Q: Which surface of the target does the binder cover?

A: A helical face and the C-terminal stretch of a RelE/ParE family toxin, from a type II toxin-antitoxin system of a Saprospiraceae bacterium. Every structure and binding outcome here is computed, and none is measured.

Q: The target sequence is MEIRFAKTATFDLNNILEYHSNEWGEKAAVKFQSKLEHLMNLISSNSYLGVLENSWNRIYGILLIKNVRVYYRIRDEKLIIPALKTESLTKIPYTKASIKIKI

The starting antibody Fv, numbered sequentially along each chain, is VH: QVQLVQSGAEVKKPGSSVKVSCKSSGGSLFFSTISWVRQAPGQGLDWMGGINLFFGRTAYAQKFQGRVTISADIFSNTAYMELNSLTSEDTAVYFCARLSFGLTGEPSEVWGQGTTVTVSS VL: QSALTQPPAVSGTPGQRVTISCSGSDSNIGSLDVNWYQQFPGTAPKLLIYSNKPASSVVPDRFSGSKSGTSASLAISGLQSEDEAEYYCAASDYVKAISVFGGGTQLTVL

Computed backbone of the complex, before any changes:
């Protein structure tokens, strides 16, 4: 199944990573990446693992890690991610620090 | 089972550009680091640069800075490397490599078959 | 030329333990993990050692990596004829925010 992140979901992801930039090292950031990839693969195999959050748009929600929820829908054999949400993002300190990842 | 398939061999004239593609099957490029490495005939491995879309990072080796552009398209699941202002010293096999990690931190690194680029007048 | 220096050649006999050295600096090997790659003629490199340990279960346990200060070493115990290959060390450099390969070491099994 093809996985597609909406532009809004990419912005949500960047905000989550920026929010954690002062507390997460490289290992924690890579683990977060690996968990998200694993969850996407699980949903691709079992599309209804999440809880139906919006019946009109067939949007499901599922917990990724503490305080981070992934929203998804299935359309035309594509897994579409419109959002990732967290309760703590409304209180993000303004920082420009980014997580350093080896390339 | 992740596989990387690169575009075919190219023969280029000095001063021109080349764009090599690297298509990933069996895994999304969004969750991995794609590196570009070249090897001139009889020479060692020369790291050119890399990209990680998940973390929004791109890096280039100093010797290629200004001449190389690395990009990726998650919809086609394809990474690209473009090298400009070619000289005969750019004659090499160009590899892409994909690095990702499992839940317990185990690495998985897959390499493309290589793309031969020959620069001759 | 390369920020990581390797001897150009190393040899050994079957059953021997051989080591391949890799010298760097504080901003790469001194601070970060070292990886090792194996390359046979006409093929792409393969990640052999990640963070001083075999990268996967298919890599024999007789391959190991270590580092001390700004130097790293690949050790191959119980040397076999199929171990004849080119070996590269690799590390990231946190000051330059890049990765780099060593110059390569040809291992010959006599």
């Amino acid at each position: 199944m093809e996985i597609r992140f909406a532009k809004t979901a990419t912005f949500d992801l960047n905000n989550i990573l920026e929010y954690h930039s002062n507390e997460w090292g490289e290992k924690a950031a890579v683990k977060f990446q690996s968990k998200l990839e694993h969850l996407m693969n699980l949903i691709s195999s079992n599309s209804y693992l999440g809880v139906l959050e919006n019946s009109w748009n067939r949007i499901y929600g599922i917990l990724l890690i503490k305080n981070v929820r992934v929203y998804y829908r299935i359309r035309d054999e594509k897994l579409i991610i419109p959002a990732l949400k967290t309760e703590s993002l409304t209180k993000i300190p303004y920082t420009k620090a980014s997580i350093k990842i080896k390339i | 089972q992740v596989q990387l398939v690169q575009s075919g061999a190219e023969v280029k004239k000095p001063g021109s550009s080349v764009k090599v593609s690297c298509k990933s099957s069996g895994g999304s490029l969004f969750f991995s680091t794609i590196s570009w490495v070249r090897q001139a005939p009889g020479q060692g491995l020369d790291w050119m640069g890399g990209i990680n879309l998940f973390f929004g990072r791109t890096a280039y080796a100093q010797k290629f800075q200004g001449r190389v552009t690395i990009s990726a398209d998650i919809f086609s699941n394809t990474a690209y490397m473009e090298l400009n202002s070619l000289t005969s010293e750019d004659t090499a096999v160009y590899f892409c490599a994909r690095l990702s990690f499992g839940l317990t931190g185990e690495p998985s690194e897959v390499w493309g078959q290589g793309t031969t680029v020959t620069v001759s007048s | 030329q390369s920020a990581l220096t390797q001897p150009p050649a190393v040899s050994g006999t079957p059953g021997q333990r051989v080591t391949i050295s890799c010298s760097g600096s504080d901003s790469n090997i001194g601070s970060l993990d070292v990886n090792w790659y194996q390359q046979f003629p006409g093929t792409a490199p393969k990640l052999l050692i990640y963070s001083n340990k075999p990268a996967s279960s298919v890599v024999p346990d007789r391959f190991s990596g270590s580092k001390s200060g700004t130097s790293a070493s690949l050790a191959i115990s119980g040397l076999q004829s199929e171990d004849e290959a080119e070996y590269y060390c690799a590390a990231s450099d946190y000051v330059k925010a890049i990765s780099v390969f060593g110059g390569g070491t040809q291992l010959t099994v006599l």

Each design is compared with the parent, the best so far. Should heavy Phe31 to Thr with heavy Asn52 to Lys bind worse than the parent?

A: Yes, it is predicted to bind worse. Phe31 lies against the target's Phe5, Leu36 and Glu37, with a backbone hydrogen bond to Gln33, while Asn52 only grazes Gln33 and Ile103. The variant has no reliable pose. Lost hydrophobic bulk or a crowded lysine could be responsible.

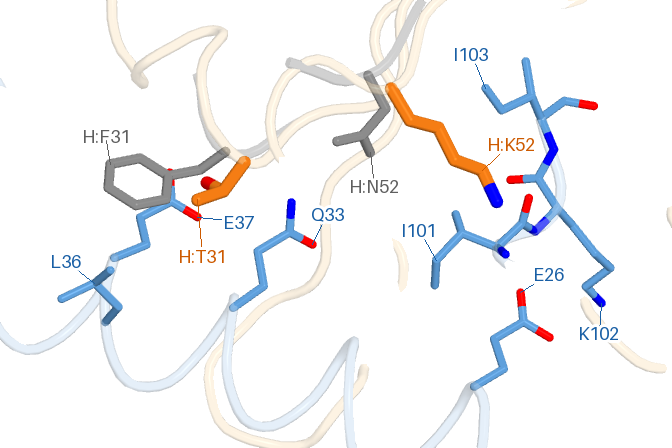
Heavy Phe31 to Thr and Asn52 to Lys, overlaid on the parent's pose near target Gln33, Leu36 and Ile103, with old side chains gray, new ones orange and target residues blue. In every panel, a dashed line is a polar contact in that particular model; the text counts only contacts that most of the models share.

Q: Is heavy Thr33 to Ala with heavy Leu103 to Pro worse?

A: Yes, its predicted binding is worse. Thr33 touches the target's Ile103, and Leu103, in CDR-H3, rests on Ser34, Lys35 and His38. Both side chains shrink, proline may distort the loop, and the placement becomes uncertain.

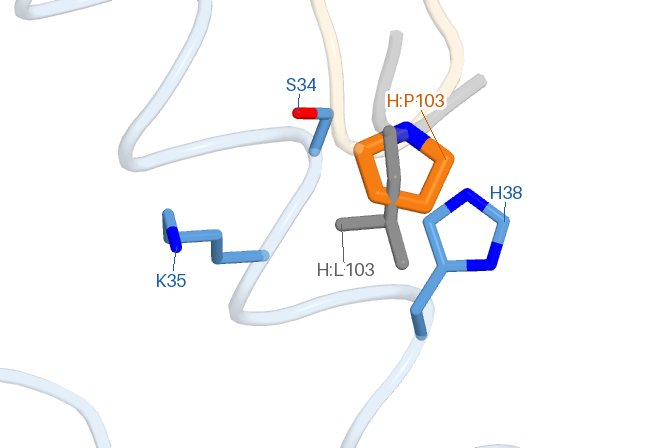
Heavy Leu103 to Pro beside target Ser34, Lys35 and His38.

Q: True or false: heavy Phe31 to His with heavy Arg57 to Ser weakens binding.

A: True, as modelled. Histidine puts a polar ring in Phe31's largely hydrophobic site. Serine lacks the reach of Arg57, which hydrogen-bonds to the target's Ile101 backbone and touches Ile103. No dependable pose emerges, and either substitution could explain that.

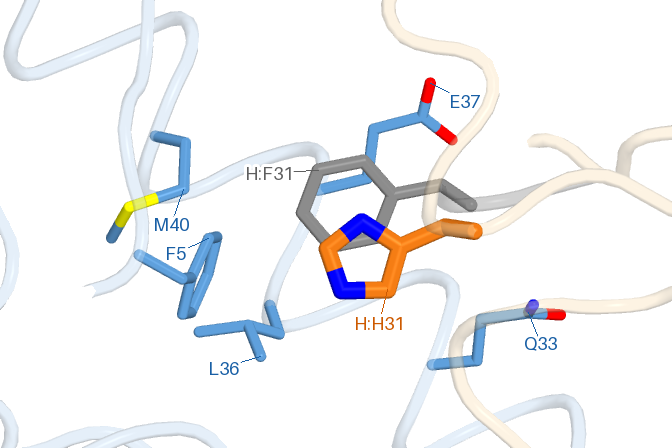
Heavy Phe31 to His, overlaid on the parent's pose near target Phe5, Leu36 and Glu37.

Q: Should heavy Phe54 to Met bind worse?

A: Yes, worse binding is expected. This CDR-H2 ring nestles among the target's Leu13, Leu17, Phe32, Gln33 and Leu36. Methionine is also hydrophobic, yet yields no convincing pose, suggesting that the site needs a broad, rigid side chain.

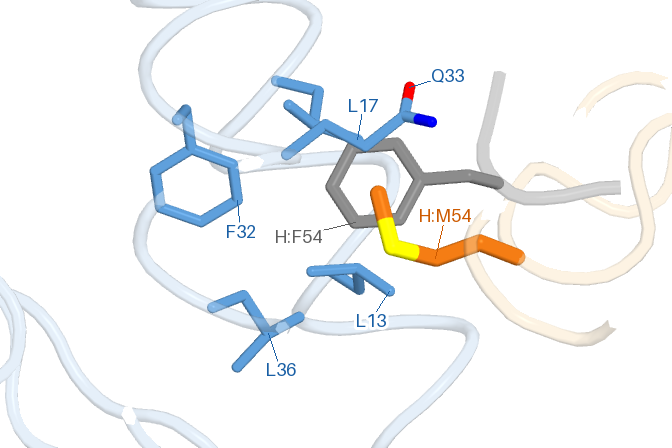
Heavy Phe54 to Met among target Leu13, Leu17, Phe32 and Leu36.

Q: Is heavy Leu103 to Ala worse?

A: Yes, it is computed to be worse. Alanine is probably too short to cover the target's Ser34, Lys35 and His38 as leucine does, and the docking becomes uncertain. Shortening this side chain is costly even without a proline.

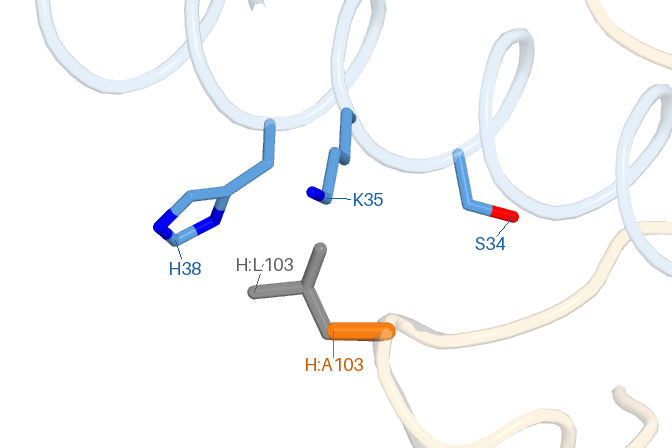
Heavy Leu103 to Ala, overlaid on the parent's pose near target Ser34, Lys35 and His38.

Q: True or false: heavy Phe54 to Met with heavy Arg57 to Phe weakens binding.

A: True, in the prediction. Phenylalanine cannot make Arg57's hydrogen bond to the target's Ile101, and the pose is again unreliable. Met54 already fares worse alone, so this shows only that Phe57 does not rescue it.

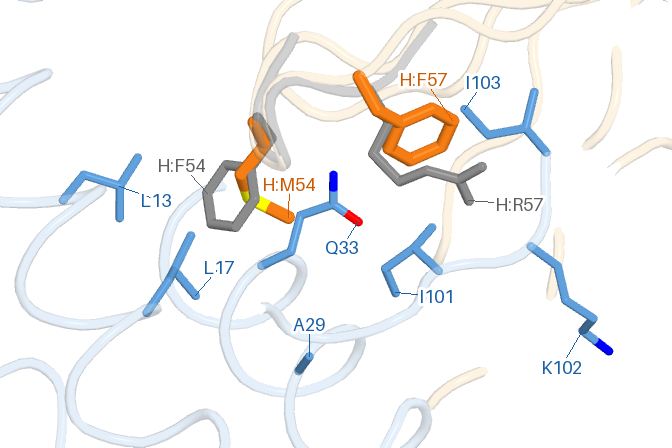
Heavy Phe54 to Met and Arg57 to Phe, overlaid on the parent's pose near target Leu13, Leu17, Ile101 and Ile103.

Q: Should light Leu32 to Asp with light Ser99 to Lys bind worse?

A: No, it is predicted to bind far better, and becomes the parent. Leu32 simply leans on the target's Lys102, whereas Asp32 keeps that contact and adds a salt bridge. Lys99 gives up serine's hydrogen bond to the Ile103 backbone and only brushes that residue. The charge pair is the likelier benefit, though neither substitution is tested alone.

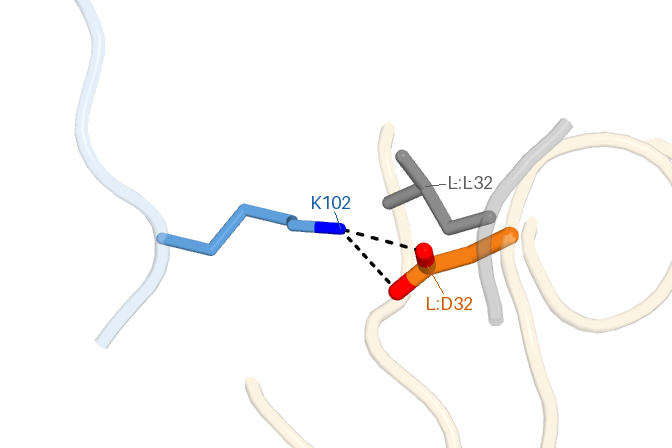
Light Leu32 to Asp beside target Lys102.

Q: Is heavy Arg57 to Lys with heavy Ala59 to Gln worse?

A: No, it is modelled as about equivalent, so the parent stays. Both positions touch the target's Ile103 before and after. Lysine loses arginine's hydrogen bond, which in this parent goes to the target's Ile99 backbone, so that bond seems dispensable here.

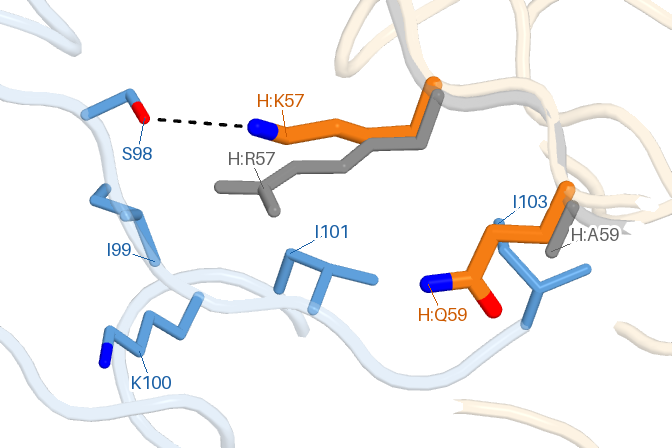
Heavy Arg57 to Lys and Ala59 to Gln near target Ile99, Ile101 and Ile103.

Q: True or false: heavy Thr33 to Tyr with heavy Gly50 to Ser weakens binding.

A: True, and the predicted loss is large. Thr33 rests on the target's Ile103, which Gly50 just skims. Enlarging both may crowd the target's tail, though the variant's pose is too uncertain to tell.

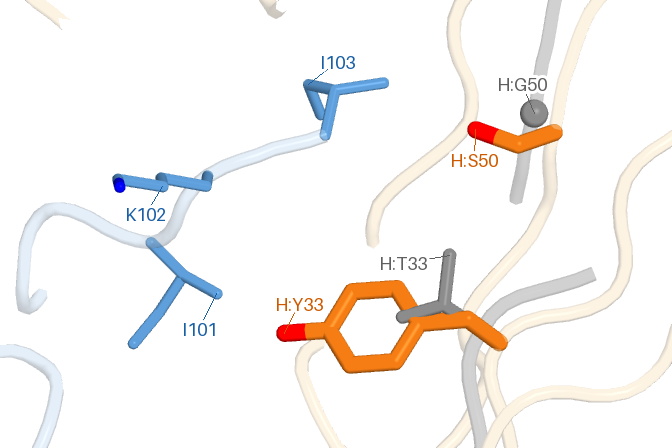
Heavy Thr33 to Tyr and Gly50 to Ser near target Ile101, Lys102 and Ile103.

Q: Should heavy Asn52 to Tyr bind worse?

A: Yes, it is expected to bind far worse. Asn52 makes only faint contact with the target's Gln33 and Ile103, yet tyrosine leaves no credible pose. Together with the earlier lysine design, this suggests little room for a larger residue.

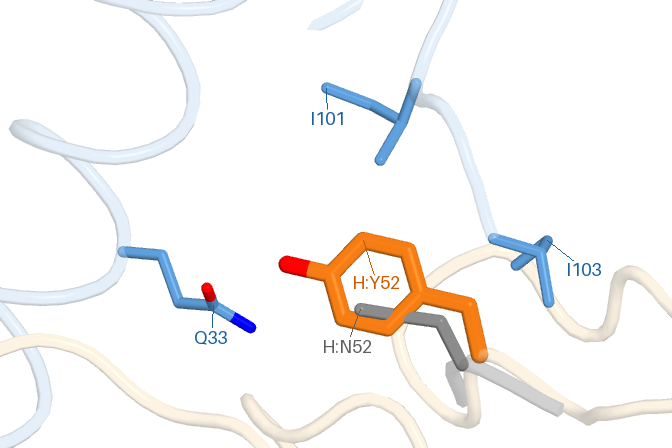
Heavy Asn52 to Tyr, overlaid on the parent's pose near target Gln33, Ile101 and Ile103.

Q: Is heavy Phe31 to Trp with heavy Arg57 to Asn worse?

A: Yes, far worse by prediction. Phe31 here fits against the target's Phe5, Gln33, Leu36, Glu37 and Met40, where tryptophan may be too bulky. Asparagine may fall short of Arg57's contacts with Ile99 and Ile103. With no trustworthy pose, the cause stays open.

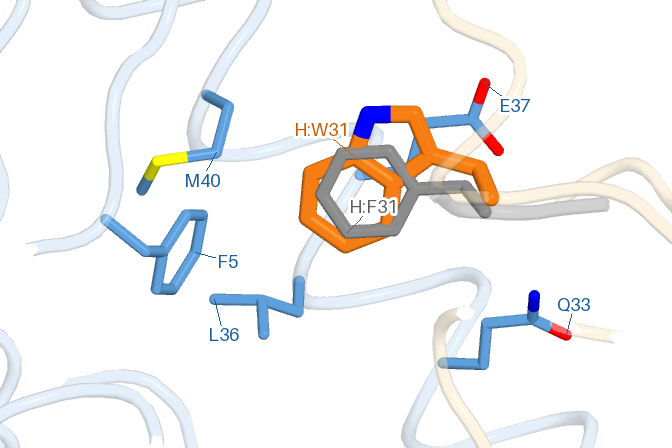
Heavy Phe31 to Trp near target Phe5, Leu36, Glu37 and Met40.

Q: True or false: heavy Phe30 to Arg with heavy Thr33 to Ser weakens binding.

A: True, computed binding is far weaker. Phe30 covers the target's Phe5 and Leu13, an oily patch that presumably suits a charge poorly. Serine also removes a methyl group from beside Ile103. The variant cannot be placed reliably.

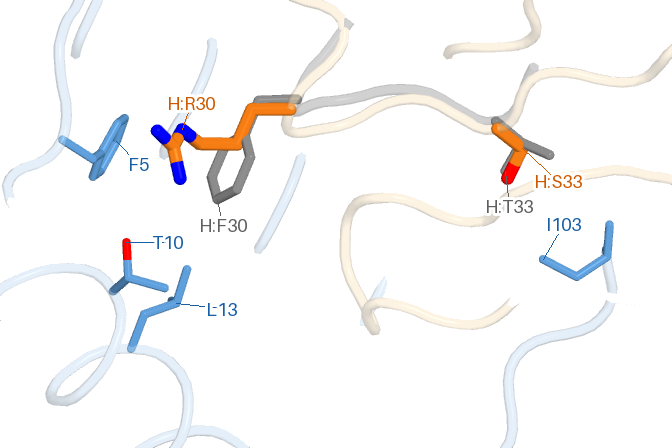
Heavy Phe30 to Arg and Thr33 to Ser, overlaid on the parent's pose near target Phe5, Leu13 and Ile103.

Q: Should light Asp93 to Val bind worse?

A: No, it is predicted to bind better, and becomes the parent. Asp93, in CDR-L3, has no consistent target contact, and valine only grazes Glu26, but the pose shifts. Light Tyr94 now meets Val30 and hydrogen-bonds to Gln33 and, through backbone, to Glu26. Heavy Phe31 loses its bond to Gln33, and heavy Thr33 and Trp47 leave Ile103. Removing a negative charge may let the loop approach the acidic Glu26.

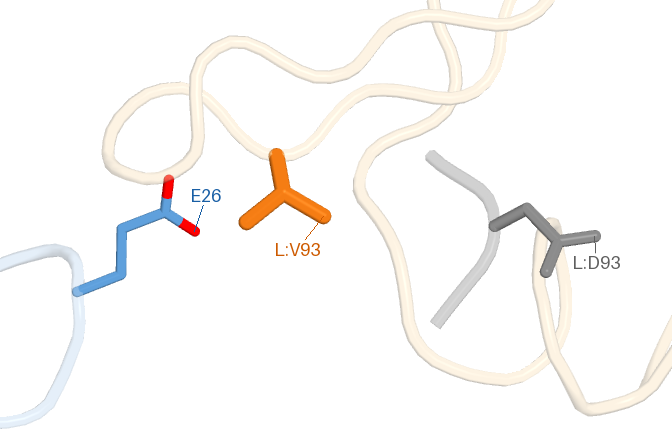
Light Asp93 to Val near target Glu26, with the old binder overlaid on the new pose.

Q: Is light Tyr94 to Leu worse?

A: Yes, it is modelled as far worse. Leucine keeps the backbone bond to the target's Glu26 and lies against it, but loses the packing on Val30 and Gln33 and the hydrogen bond to Gln33. Heavy Phe31 regains its own bond to Gln33, evidently without compensating. Tyrosine's ring and hydroxyl probably both help.

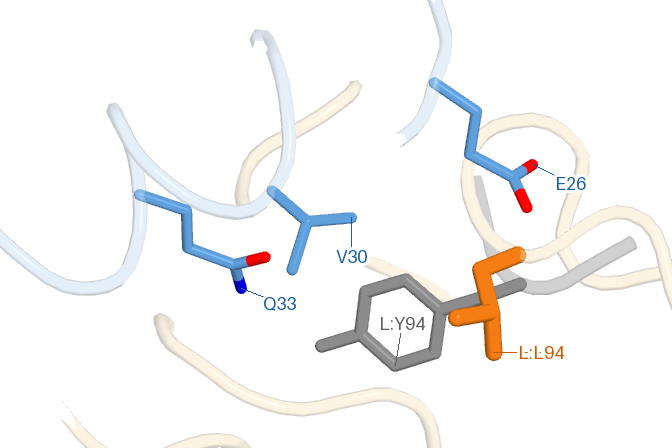
Light Tyr94 to Leu beside target Glu26, Val30 and Gln33.

Q: True or false: heavy Thr33 to Arg with heavy Gly56 to Arg weakens binding.

A: False, predicted binding improves, and both are kept. Neither old residue holds a steady target contact, nor does Arg33, but Arg56 reaches Asn14, packing against it and forming a hydrogen bond. Heavy Phe30 trades Phe5 for Ile99 and Ile101, and heavy Phe31 gains Ile101. Heavy Phe75 leaves the target's Arg4, and heavy Leu103 leaves Ser34. Arg56 is a plausible contributor, but the pair is not separated.

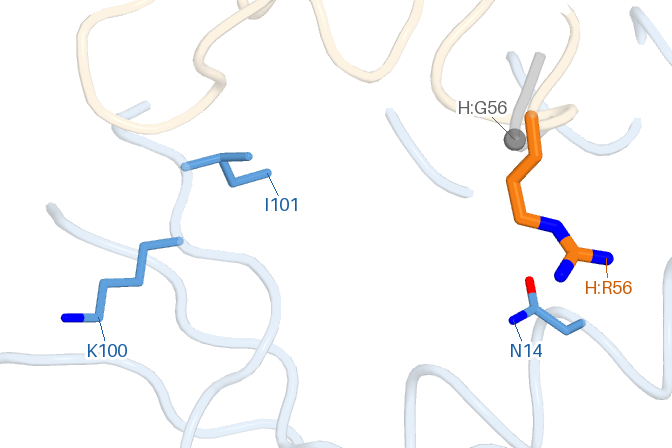
Heavy Gly56 to Arg near target Asn14, Lys100 and Ile101.

Q: Which design is best overall?

A: That last one, predicted to bind far better than the start, with a confidently modelled interface. It carries light Leu32 to Asp, Asp93 to Val and Ser99 to Lys, plus heavy Thr33 to Arg and Gly56 to Arg.

Its sequence is VH: QVQLVQSGAEVKKPGSSVKVSCKSSGGSLFFSRISWVRQAPGQGLDWMGGINLFFRRTAYAQKFQGRVTISADIFSNTAYMELNSLTSEDTAVYFCARLSFGLTGEPSEVWGQGTTVTVSS VL: QSALTQPPAVSGTPGQRVTISCSGSDSNIGSDDVNWYQQFPGTAPKLLIYSNKPASSVVPDRFSGSKSGTSASLAISGLQSEDEAEYYCAASVYVKAIKVFGGGTQLTVL

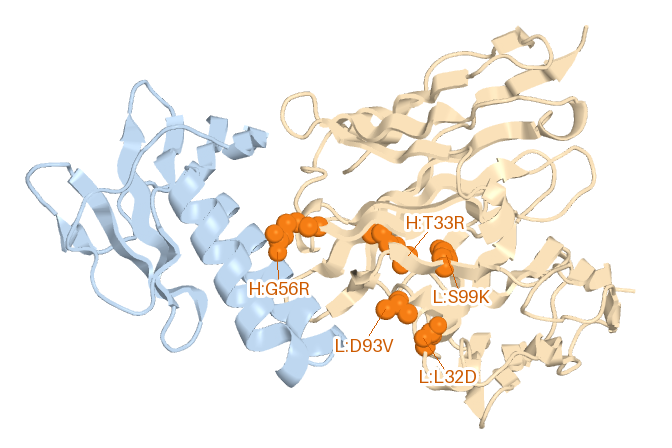
The final complex, with the target pale blue, the binder pale orange and side chains that differ from the start as orange spheres.

Q: What does this target want from a binder?

A: The predictions favor phenylalanines at heavy 30, 31, 54 and 55, covering the target's Leu13, Leu17, Phe32, Leu36, Ile99 and Ile101. Heavy Phe54 has the most direct support, while Phe55 is never varied. In CDR-H3, heavy Phe101 and Gly102 make backbone bonds to Ser34, and heavy 103 wants leucine's bulk against Lys35 and His38.

Around that core, they favor light Tyr94 on Val30 and Gln33, an uncharged valine at light 93 near Glu26, and probably heavy Arg56 reaching Asn14. Light Asp32 arrives with a large predicted gain, but its salt bridge to Lys102 is absent from the final interface.

They argue against replacing the core rings, shortening heavy Leu103, enlarging heavy Asn52 or trading light Tyr94 for leucine. Acidic residues facing the target's Glu26 also deserve caution, and light Asp33 remains there as an untested possible repulsion.